Changing a nanobody against a Pontibacter DUF6438 protein

The target was a DUF6438 domain-containing protein from Pontibacter.

Target sequence, possibly a single domain of the protein: MGLSSCASKGVCQASGKSQPALPLLQFQKAPCYGACPAYEANIMQDGSITLISWGNIGIPENDTVQLCLPKQELQQLKTDLAALNYTSLVDAYLTQWTDRPSTYLTFYENGKVAKRVKHQEGGPASLVTFQQQLHEKLLKLVKQKTEQP

Starting nanobody, numbered sequentially rather than by an antibody scheme: QVQLQESGGGLVQAGGSLRLSCATSTHLSSLSVVAWFRQAPGKEREFVAVLLWVTGGTDYANSVKNRFTISRDNAKNTVYLQMNSLKPEDTAVYYCAALRRIFDYDDASTYDNWGQGTQVTVSS

The predicted pose of the binder on its target:
């Protein structure tokens, strides 16, 4: 079976199941003063992503794009989420500075919000690394999507 | 600007049920959240439930978990709050609120787009 049927498999997870996807994670980068990237990414259990631009990411503000995490990257994300152990996090890691940008993570269990973490500064190194890596991955997907003919 | 109109309030005995409706103007697909808040006499508005529009994810105040269910009907541009096992402590004016972009969705002060409210009274 060497034939490429890419059009029918262009969605994240090709599956014979007709199930509605449940949410995995919401990741938001709030607008800041200046030209910082800002957006809301809604990541589903099947790796599909609905991303809404809030500016400075190469997509007009308030526009939405549909992105896809390949299976290997989706599995890595799920592994990293489990290692993050959201029950060990506090609800907010704040700075004393009023103009610092905020990042929000919303964790789900069975379609319901289980935890939200607001982050400006500090916290476990694993949380900071996770947010940075996810942000870079999402911007890469946006760039790939916007460079398609 | 989204216009919001609540309905479905009334008087009910403890243990009973009501379903509130929040009719919205067009453009529901561009919203980030739709939430319900309530205000009892002499108290501030408190968070009840939220629907995260893009994912269908939901969150609830601890006092209403497993008794209240938020849901939507996109064809009718309407969000519902099904309230079961009602208690006298649930007596309040119930408000819906919606915004395109919100982060602290359980904080009433972040919303500037509210319906007029509907009274729910639960008798003992």
């Amino acid at each position: 079976m060497g034939l490429s049927s890419c059009a029918s498999k262009g969605v994240c997870q090709a599956s014979g199941k007709s199930q509605p996807a449940l949410p995995l994670l919401q990741f938001q980068k709030a607008p800041c003063y200046g030209a910082c990237p800002a957006y809301e990414a809604n990541i589903m259990q099947d790796g599909s992503i609905t991303l809404i631009s809030w500016g400075n990411i190469g997509i007009p503000e308030n526009d939405t794009v549909q992105l896809c995490l390949p299976k290997q990257e989706l599995q890595q994300l799920k592994t990293d989420l489990a290692a993050l152990n959201y029950t060990s996090l506090v609800d907010a890691y704040l700075t004393q500075w009023t103009d610092r940008p905020s990042t929000y993570l919303t964790f789900y269990e069975n379609g319901k919000v289980a935890k939200r973490v607001k982050h400006q500064e500090g916290g476990p190194a694993s949380l900071v690394t996770f947010q940075q890596q996810l942000h870079e991955k999402l911007l890469k997907l946006v760039k790939q999507k916007t460079e398609q003919p | 600007q989204v216009q919001l109109q609540e309905s479905g309030g009334g008087l009910v005995q403890a243990g009973g049920s009501l379903r509130l409706s929040c009719a919205t103007s067009t453009h529901l697909s561009s919203l980030s959240v739709v939430a319900w808040f309530r205000q009892a006499p002499g108290k501030e508005r408190e968070f009840v439930a939220v629907l995260l529009w893009v994912t269908g994810g939901t969150d609830y105040a601890n006092s209403v978990k497993n008794r209240f269910t938020i849901s939507r009907d996109n064809a009718k541009n309407t969000v519902y709050l099904q309230m079961n096992s009602l208690k006298p402590e649930d007596t309040a004016v119930y408000y819906c609120a919606a915004l395109r972009r919100i982060f602290d969705y359980d904080d009433a002060s972040t919303y500037d787009n509210w319906g007029q409210g509907t009274q729910v009274t639960v008798s003992s």

All structures and outcomes described here were predicted by a model, and none was measured.

The first variant combined Ile102Asn and Tyr105Asp in the binder's CDR3, and predicted affinity fell sharply from that of the starting design, the initial baseline. Binder Ile102 had only grazed target Gln28, while Tyr105 had rested against target Arg116. Aspartate might seem a natural partner for arginine, but it lacks the broad ring on which that side chain can lie. The variant could not be placed reliably on the target, and neither change could be blamed alone.

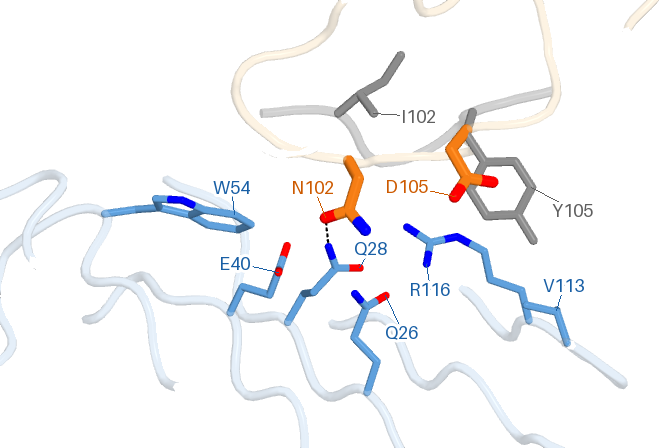
Ile102Asn and Tyr105Asp near target Gln28 and Arg116, with old side chains in gray, new ones in orange and target residues in blue. Dashes in these pictures mark polar contacts in a single prediction; the discussion ignores those that don't recur across predictions.

Gly57Lys and Thr58Trp, in CDR2, were predicted to weaken binding greatly. Binder Gly57 had lightly touched target Tyr108 and Gly111, and the backbone of Thr58 had hydrogen-bonded to that of target Gly111 and Val113. Bulky side chains may have hindered this close approach, although there was no dependable model of the new complex.

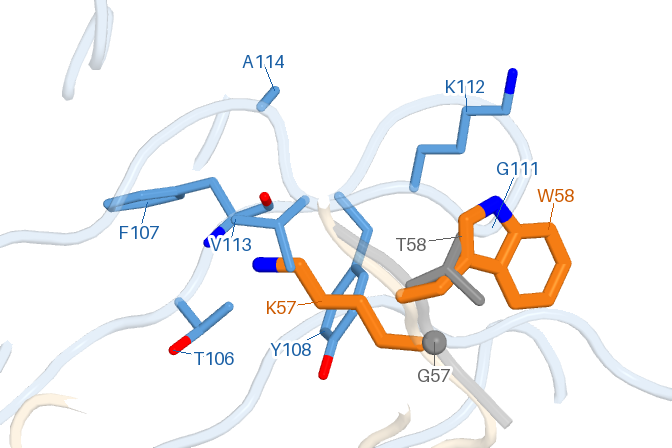
Gly57Lys and Thr58Trp laid onto the earlier design's pose, beside target Tyr108, Gly111 and Val113.

With Leu52Phe in CDR2 and Ile102Pro in CDR3, predicted affinity rose, and this variant became the baseline. Binder position 52 shifted its packing from target Tyr108 to Gln26. The Pro102 backbone gained a hydrogen bond to target Arg116, and binder Arg101 gained another to target Asn62. In exchange, binder Thr55 lost its hydrogen bond to target Tyr108, and Phe103 stopped packing against target Gln28. Proline restricts the backbone and may have held CDR3 in a useful shape, but the changes were not tested separately.

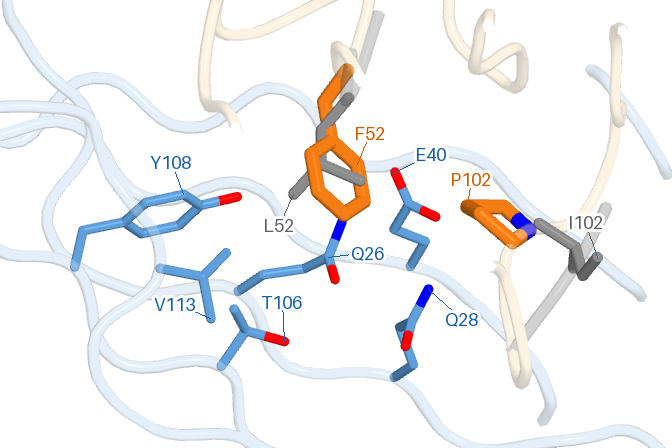
Leu52Phe and Ile102Pro with target Gln26, Gln28 and Tyr108.

Pairing Thr55Ile in CDR2 with Asp104Leu in CDR3 made predicted affinity fall steeply. Binder Thr55 had nestled against target Pro23, Asn42 and Met44, whereas Asp104 had only brushed target Tyr104. Both changes replaced polar groups with hydrocarbon, which may have suited these partly polar surroundings poorly. The variant's placement was too uncertain to reveal new contacts.

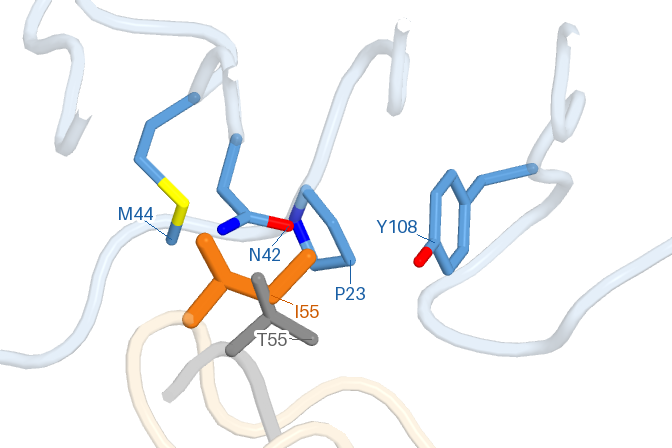
Thr55Ile among target Pro23, Asn42, Met44 and Tyr108.

Arg101Thr, in CDR3, was predicted to weaken binding. The binder's arginine had lain against target Trp54 while forming a salt bridge with Glu61 and a hydrogen bond with Asn62. Threonine kept only the tryptophan contact, probably because it lacked the reach and charge for the others. New packing between binder Phe52 and target Tyr108 did not compensate.

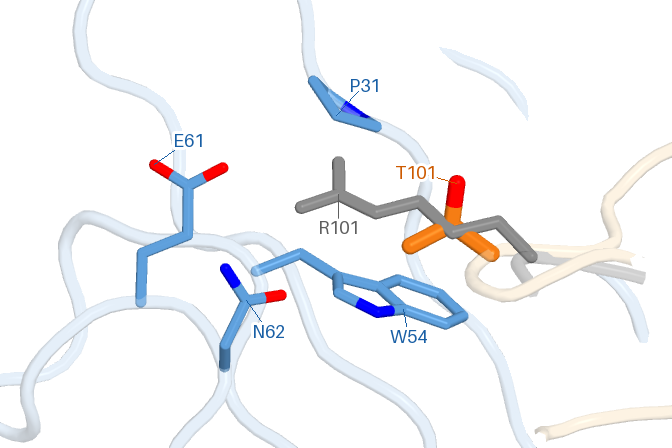
Arg101Thr with target Trp54, Glu61 and Asn62.

After Phe103Ser in CDR3, predicted affinity fell. Serine preserved the backbone hydrogen bond to target Arg116 but gave up the ring's packing against target Ala30, Pro31, Trp54 and Tyr104, suggesting that this patch needed nonpolar cover. Some contacts formed elsewhere, but the hydrogen bonds from binder Arg101 to target Asn62 and from binder Pro102 to target Arg116 disappeared.

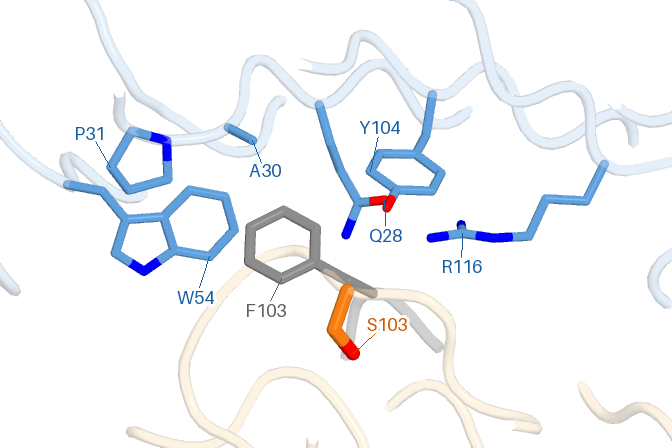
Phe103Ser beside target Ala30, Pro31, Trp54 and Tyr104.

Phe103Leu, at the same position, was predicted to strengthen binding and joined the baseline. Leucine retained the packing against target Ala30, Trp54 and Tyr104 and the backbone bond to Arg116, while trading Pro31 for Gln28. The backbone of binder Pro102 also gained a hydrogen bond to target Gln28. Taken with the serine result, this suggested that the site favored a hydrophobic side chain, and that a branched one let the loop settle better than a ring did.

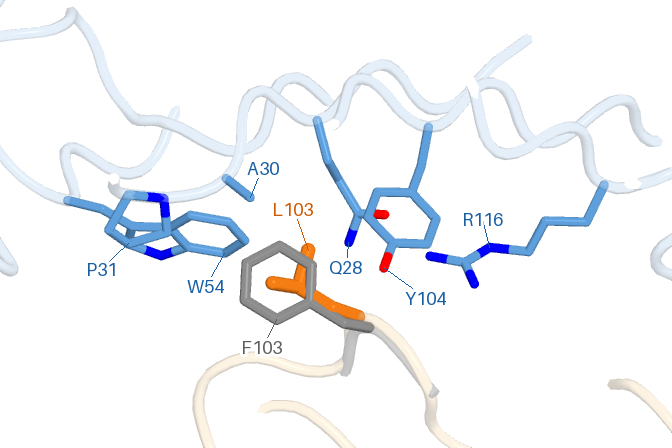
Phe103Leu beside target Gln28, Ala30, Trp54 and Tyr104.

The next variant carried Arg101Met and Tyr105Phe in CDR3, and its predicted affinity fell far below the baseline. Binder Met101 packed against target Pro31 and Trp54 but could not reproduce arginine's polar links to Glu61 and Asn62. Binder Phe105 still lay against target Arg116. The lost polar links were the most visible cost, though this variant alone could not apportion the effect.

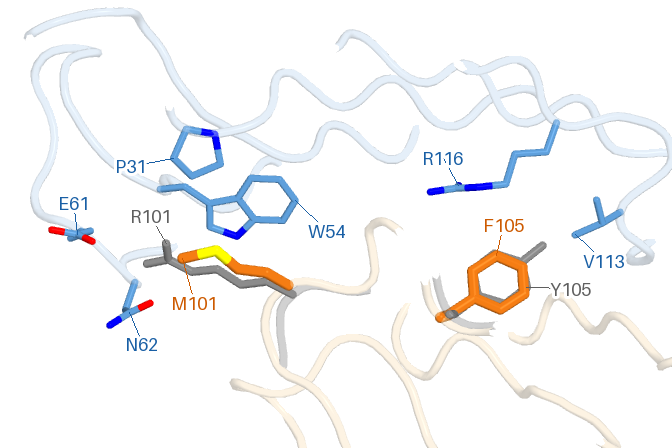
Arg101Met and Tyr105Phe with target Pro31, Trp54, Glu61, Asn62 and Arg116.

Tyr105Phe alone was predicted to weaken binding, less severely than the pair, which implied that Arg101Met had added to the damage. Either ring packed against target Arg116, so the contacts did not explain why removing the tyrosine hydroxyl mattered.

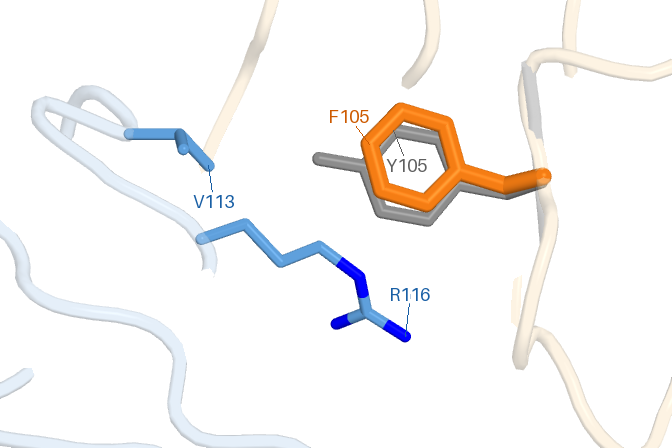
Tyr105Phe next to target Val113 and Arg116.

When Asp104Ser and Tyr105Val were made together in CDR3, predicted affinity fell sharply. In this baseline, binder Asp104 had hydrogen-bonded to target Tyr104, and binder Tyr105 had leaned on target Arg116. Removing a charge and a ring side by side plausibly loosened this stretch of the loop, but no trustworthy binding arrangement emerged to show it.

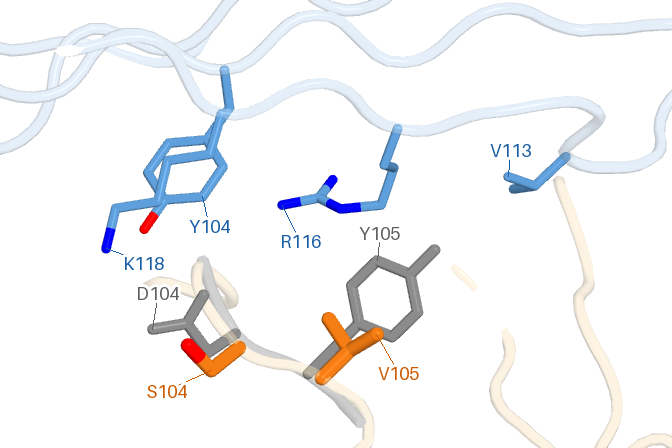
Asp104Ser and Tyr105Val near target Tyr104, Arg116 and Lys118.

Arg100Lys, in CDR3, left predicted affinity about the same and was not kept. Neither side chain made a persistent contact with the target, and the positive charge was conserved, which probably explained the tolerance.

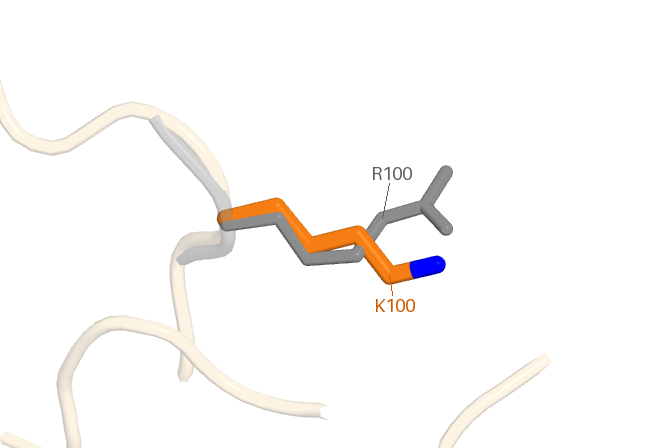
Arg100Lys, with no target residue close enough to be drawn.

Thr58Leu, in CDR2, made no appreciable difference to predicted binding, so the baseline stood. Leucine maintained the same backbone hydrogen bonds to target Gly111 and Val113. Such bonds do not use the side chain, so a replacement can be tolerated as long as it leaves the backbone in place.

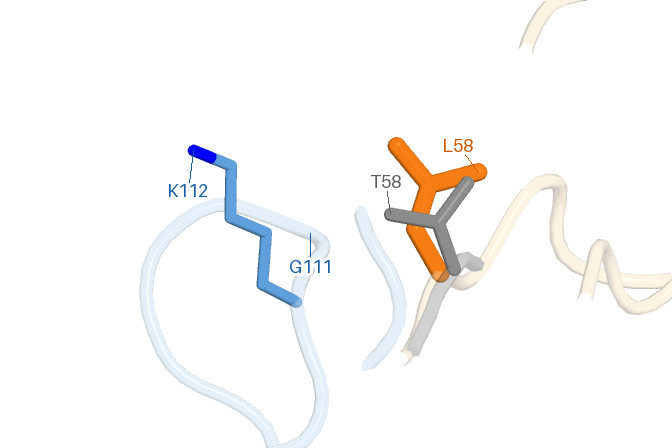
Thr58Leu alongside target Gly111 and Lys112.

Thr55Ile with Asp59Asn, both in CDR2, was predicted to weaken binding greatly. Binder Ile55 kept target Pro23 and Asn42 as neighbors but left Met44 for Gln26 and Tyr108, and binder position 59 nearly lost touch with target Val113. The backbone bonds from binder Thr58 to target Gly111 and Val113 vanished, as did that from binder Pro102 to target Gln28. The pair seemed to have pulled CDR2 away from the target strand. Thr55Ile had now appeared in two large losses, though never alone.

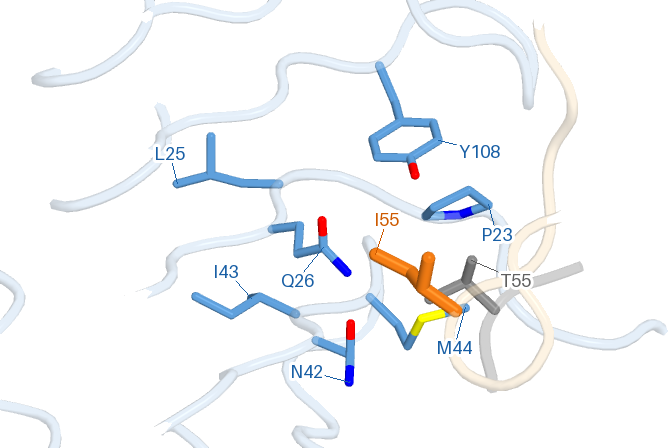
Thr55Ile with target Pro23, Gln26, Asn42, Met44 and Tyr108.

With Thr55Leu and Gly57Thr in CDR2, predicted affinity fell. Binder Leu55 stayed against target Asn42 and Met44 but lost Pro23, while binder Thr57 packed against target Pro23 and Tyr108, where glycine had offered little contact. The added packing brought no net benefit, perhaps because this turn fitted best with small residues.

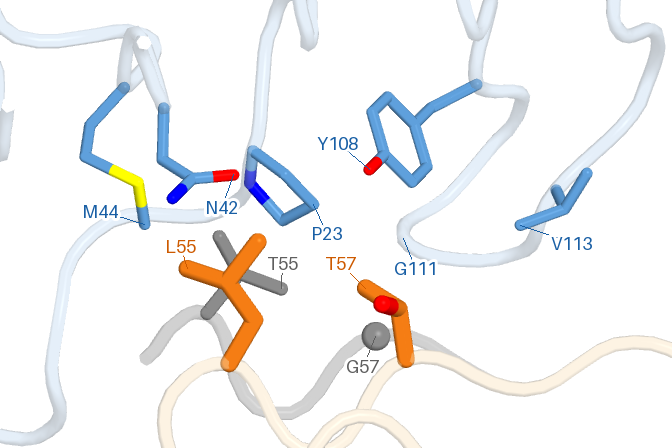
Thr55Leu and Gly57Thr near target Pro23, Asn42, Met44 and Tyr108.

Val54Ile, in CDR2, left predicted affinity essentially level and was not carried forward. Like valine, isoleucine sat against target Asn42 and Thr50, and it also reached target Ile52. The site apparently had room for the extra carbon without rewarding it.

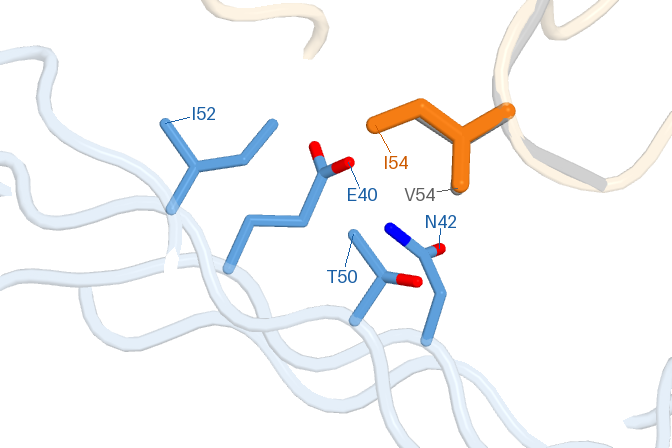
Val54Ile with target Asn42, Thr50 and Ile52.

Tyr105His, in CDR3, made predicted affinity fall steeply. Histidine still packed against target Arg116, so the contacts again offered no explanation. One possibility, consistent with the phenylalanine result, was that tyrosine's electron-rich ring made the best partner for the positively charged arginine.

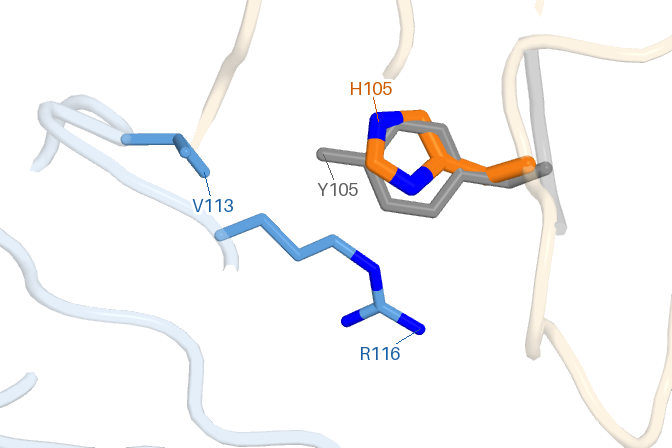
Tyr105His next to target Val113 and Arg116.

Val33Ala in CDR1 and Trp53Thr in CDR2 were together predicted to strengthen binding, and both entered the baseline. Neither position held a lasting target contact before or after, but neighboring binder Phe52 gained packing against target Tyr108. The smaller side chains may have let the loops settle differently, an indirect effect that could not be assigned to either change.

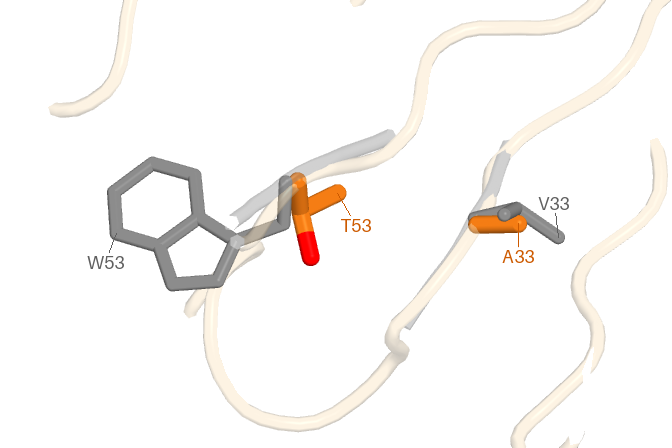
Val33Ala and Trp53Thr, with no target residue near enough to be shown.

That variant was the best overall, with predicted affinity far above the start and a confidently modelled interface. It carried Val33Ala, Leu52Phe, Trp53Thr, Ile102Pro and Phe103Leu.

Final sequence: QVQLQESGGGLVQAGGSLRLSCATSTHLSSLSAVAWFRQAPGKEREFVAVLFTVTGGTDYANSVKNRFTISRDNAKNTVYLQMNSLKPEDTAVYYCAALRRPLDYDDASTYDNWGQGTQVTVSS

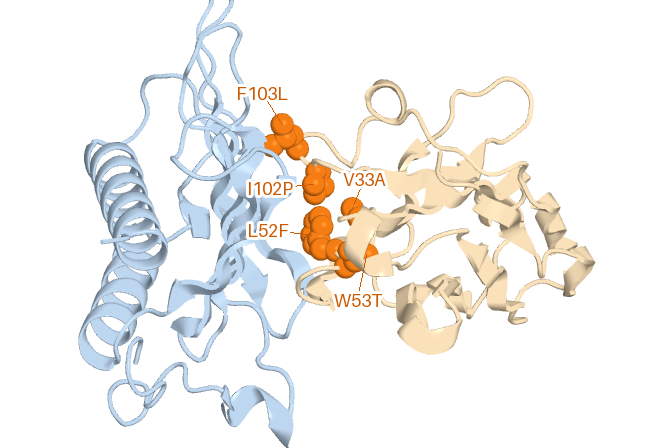
The whole final complex, with the target in pale blue, the binder in pale orange and side chains that differ from the start as orange spheres.

For this target, the predictions favored an interface shared between CDR3 and CDR2. In CDR3, they preferred a long, positive Arg101 against target Trp54, Glu61 and Asn62, a hydrophobic Leu103 on the patch around target Ala30 and Tyr104, and Tyr105 against target Arg116. Alongside these, binder Pro102 made backbone bonds to target Gln28 and Arg116, and acidic Asp104 engaged target Tyr104 and Lys118. In CDR2, the favored arrangement put Phe52 on target Tyr108, valine or isoleucine at 54 on target Asn42 and Thr50, and a small Thr55 among target Pro23, Asn42 and Met44. The binder backbone at 58 paired with target Gly111 and Val113, followed by Asp59 on target Val113 and framework Tyr60 on target Lys112.

The predictions disfavored removing the charge at binder position 101, putting a small polar residue at 103, or replacing Tyr105, even with another ring. On the less certain evidence of paired changes, they also favored keeping Asp104, avoiding larger residues at 55 and 57, and using smaller side chains at 33 and 53, outside the contact surface.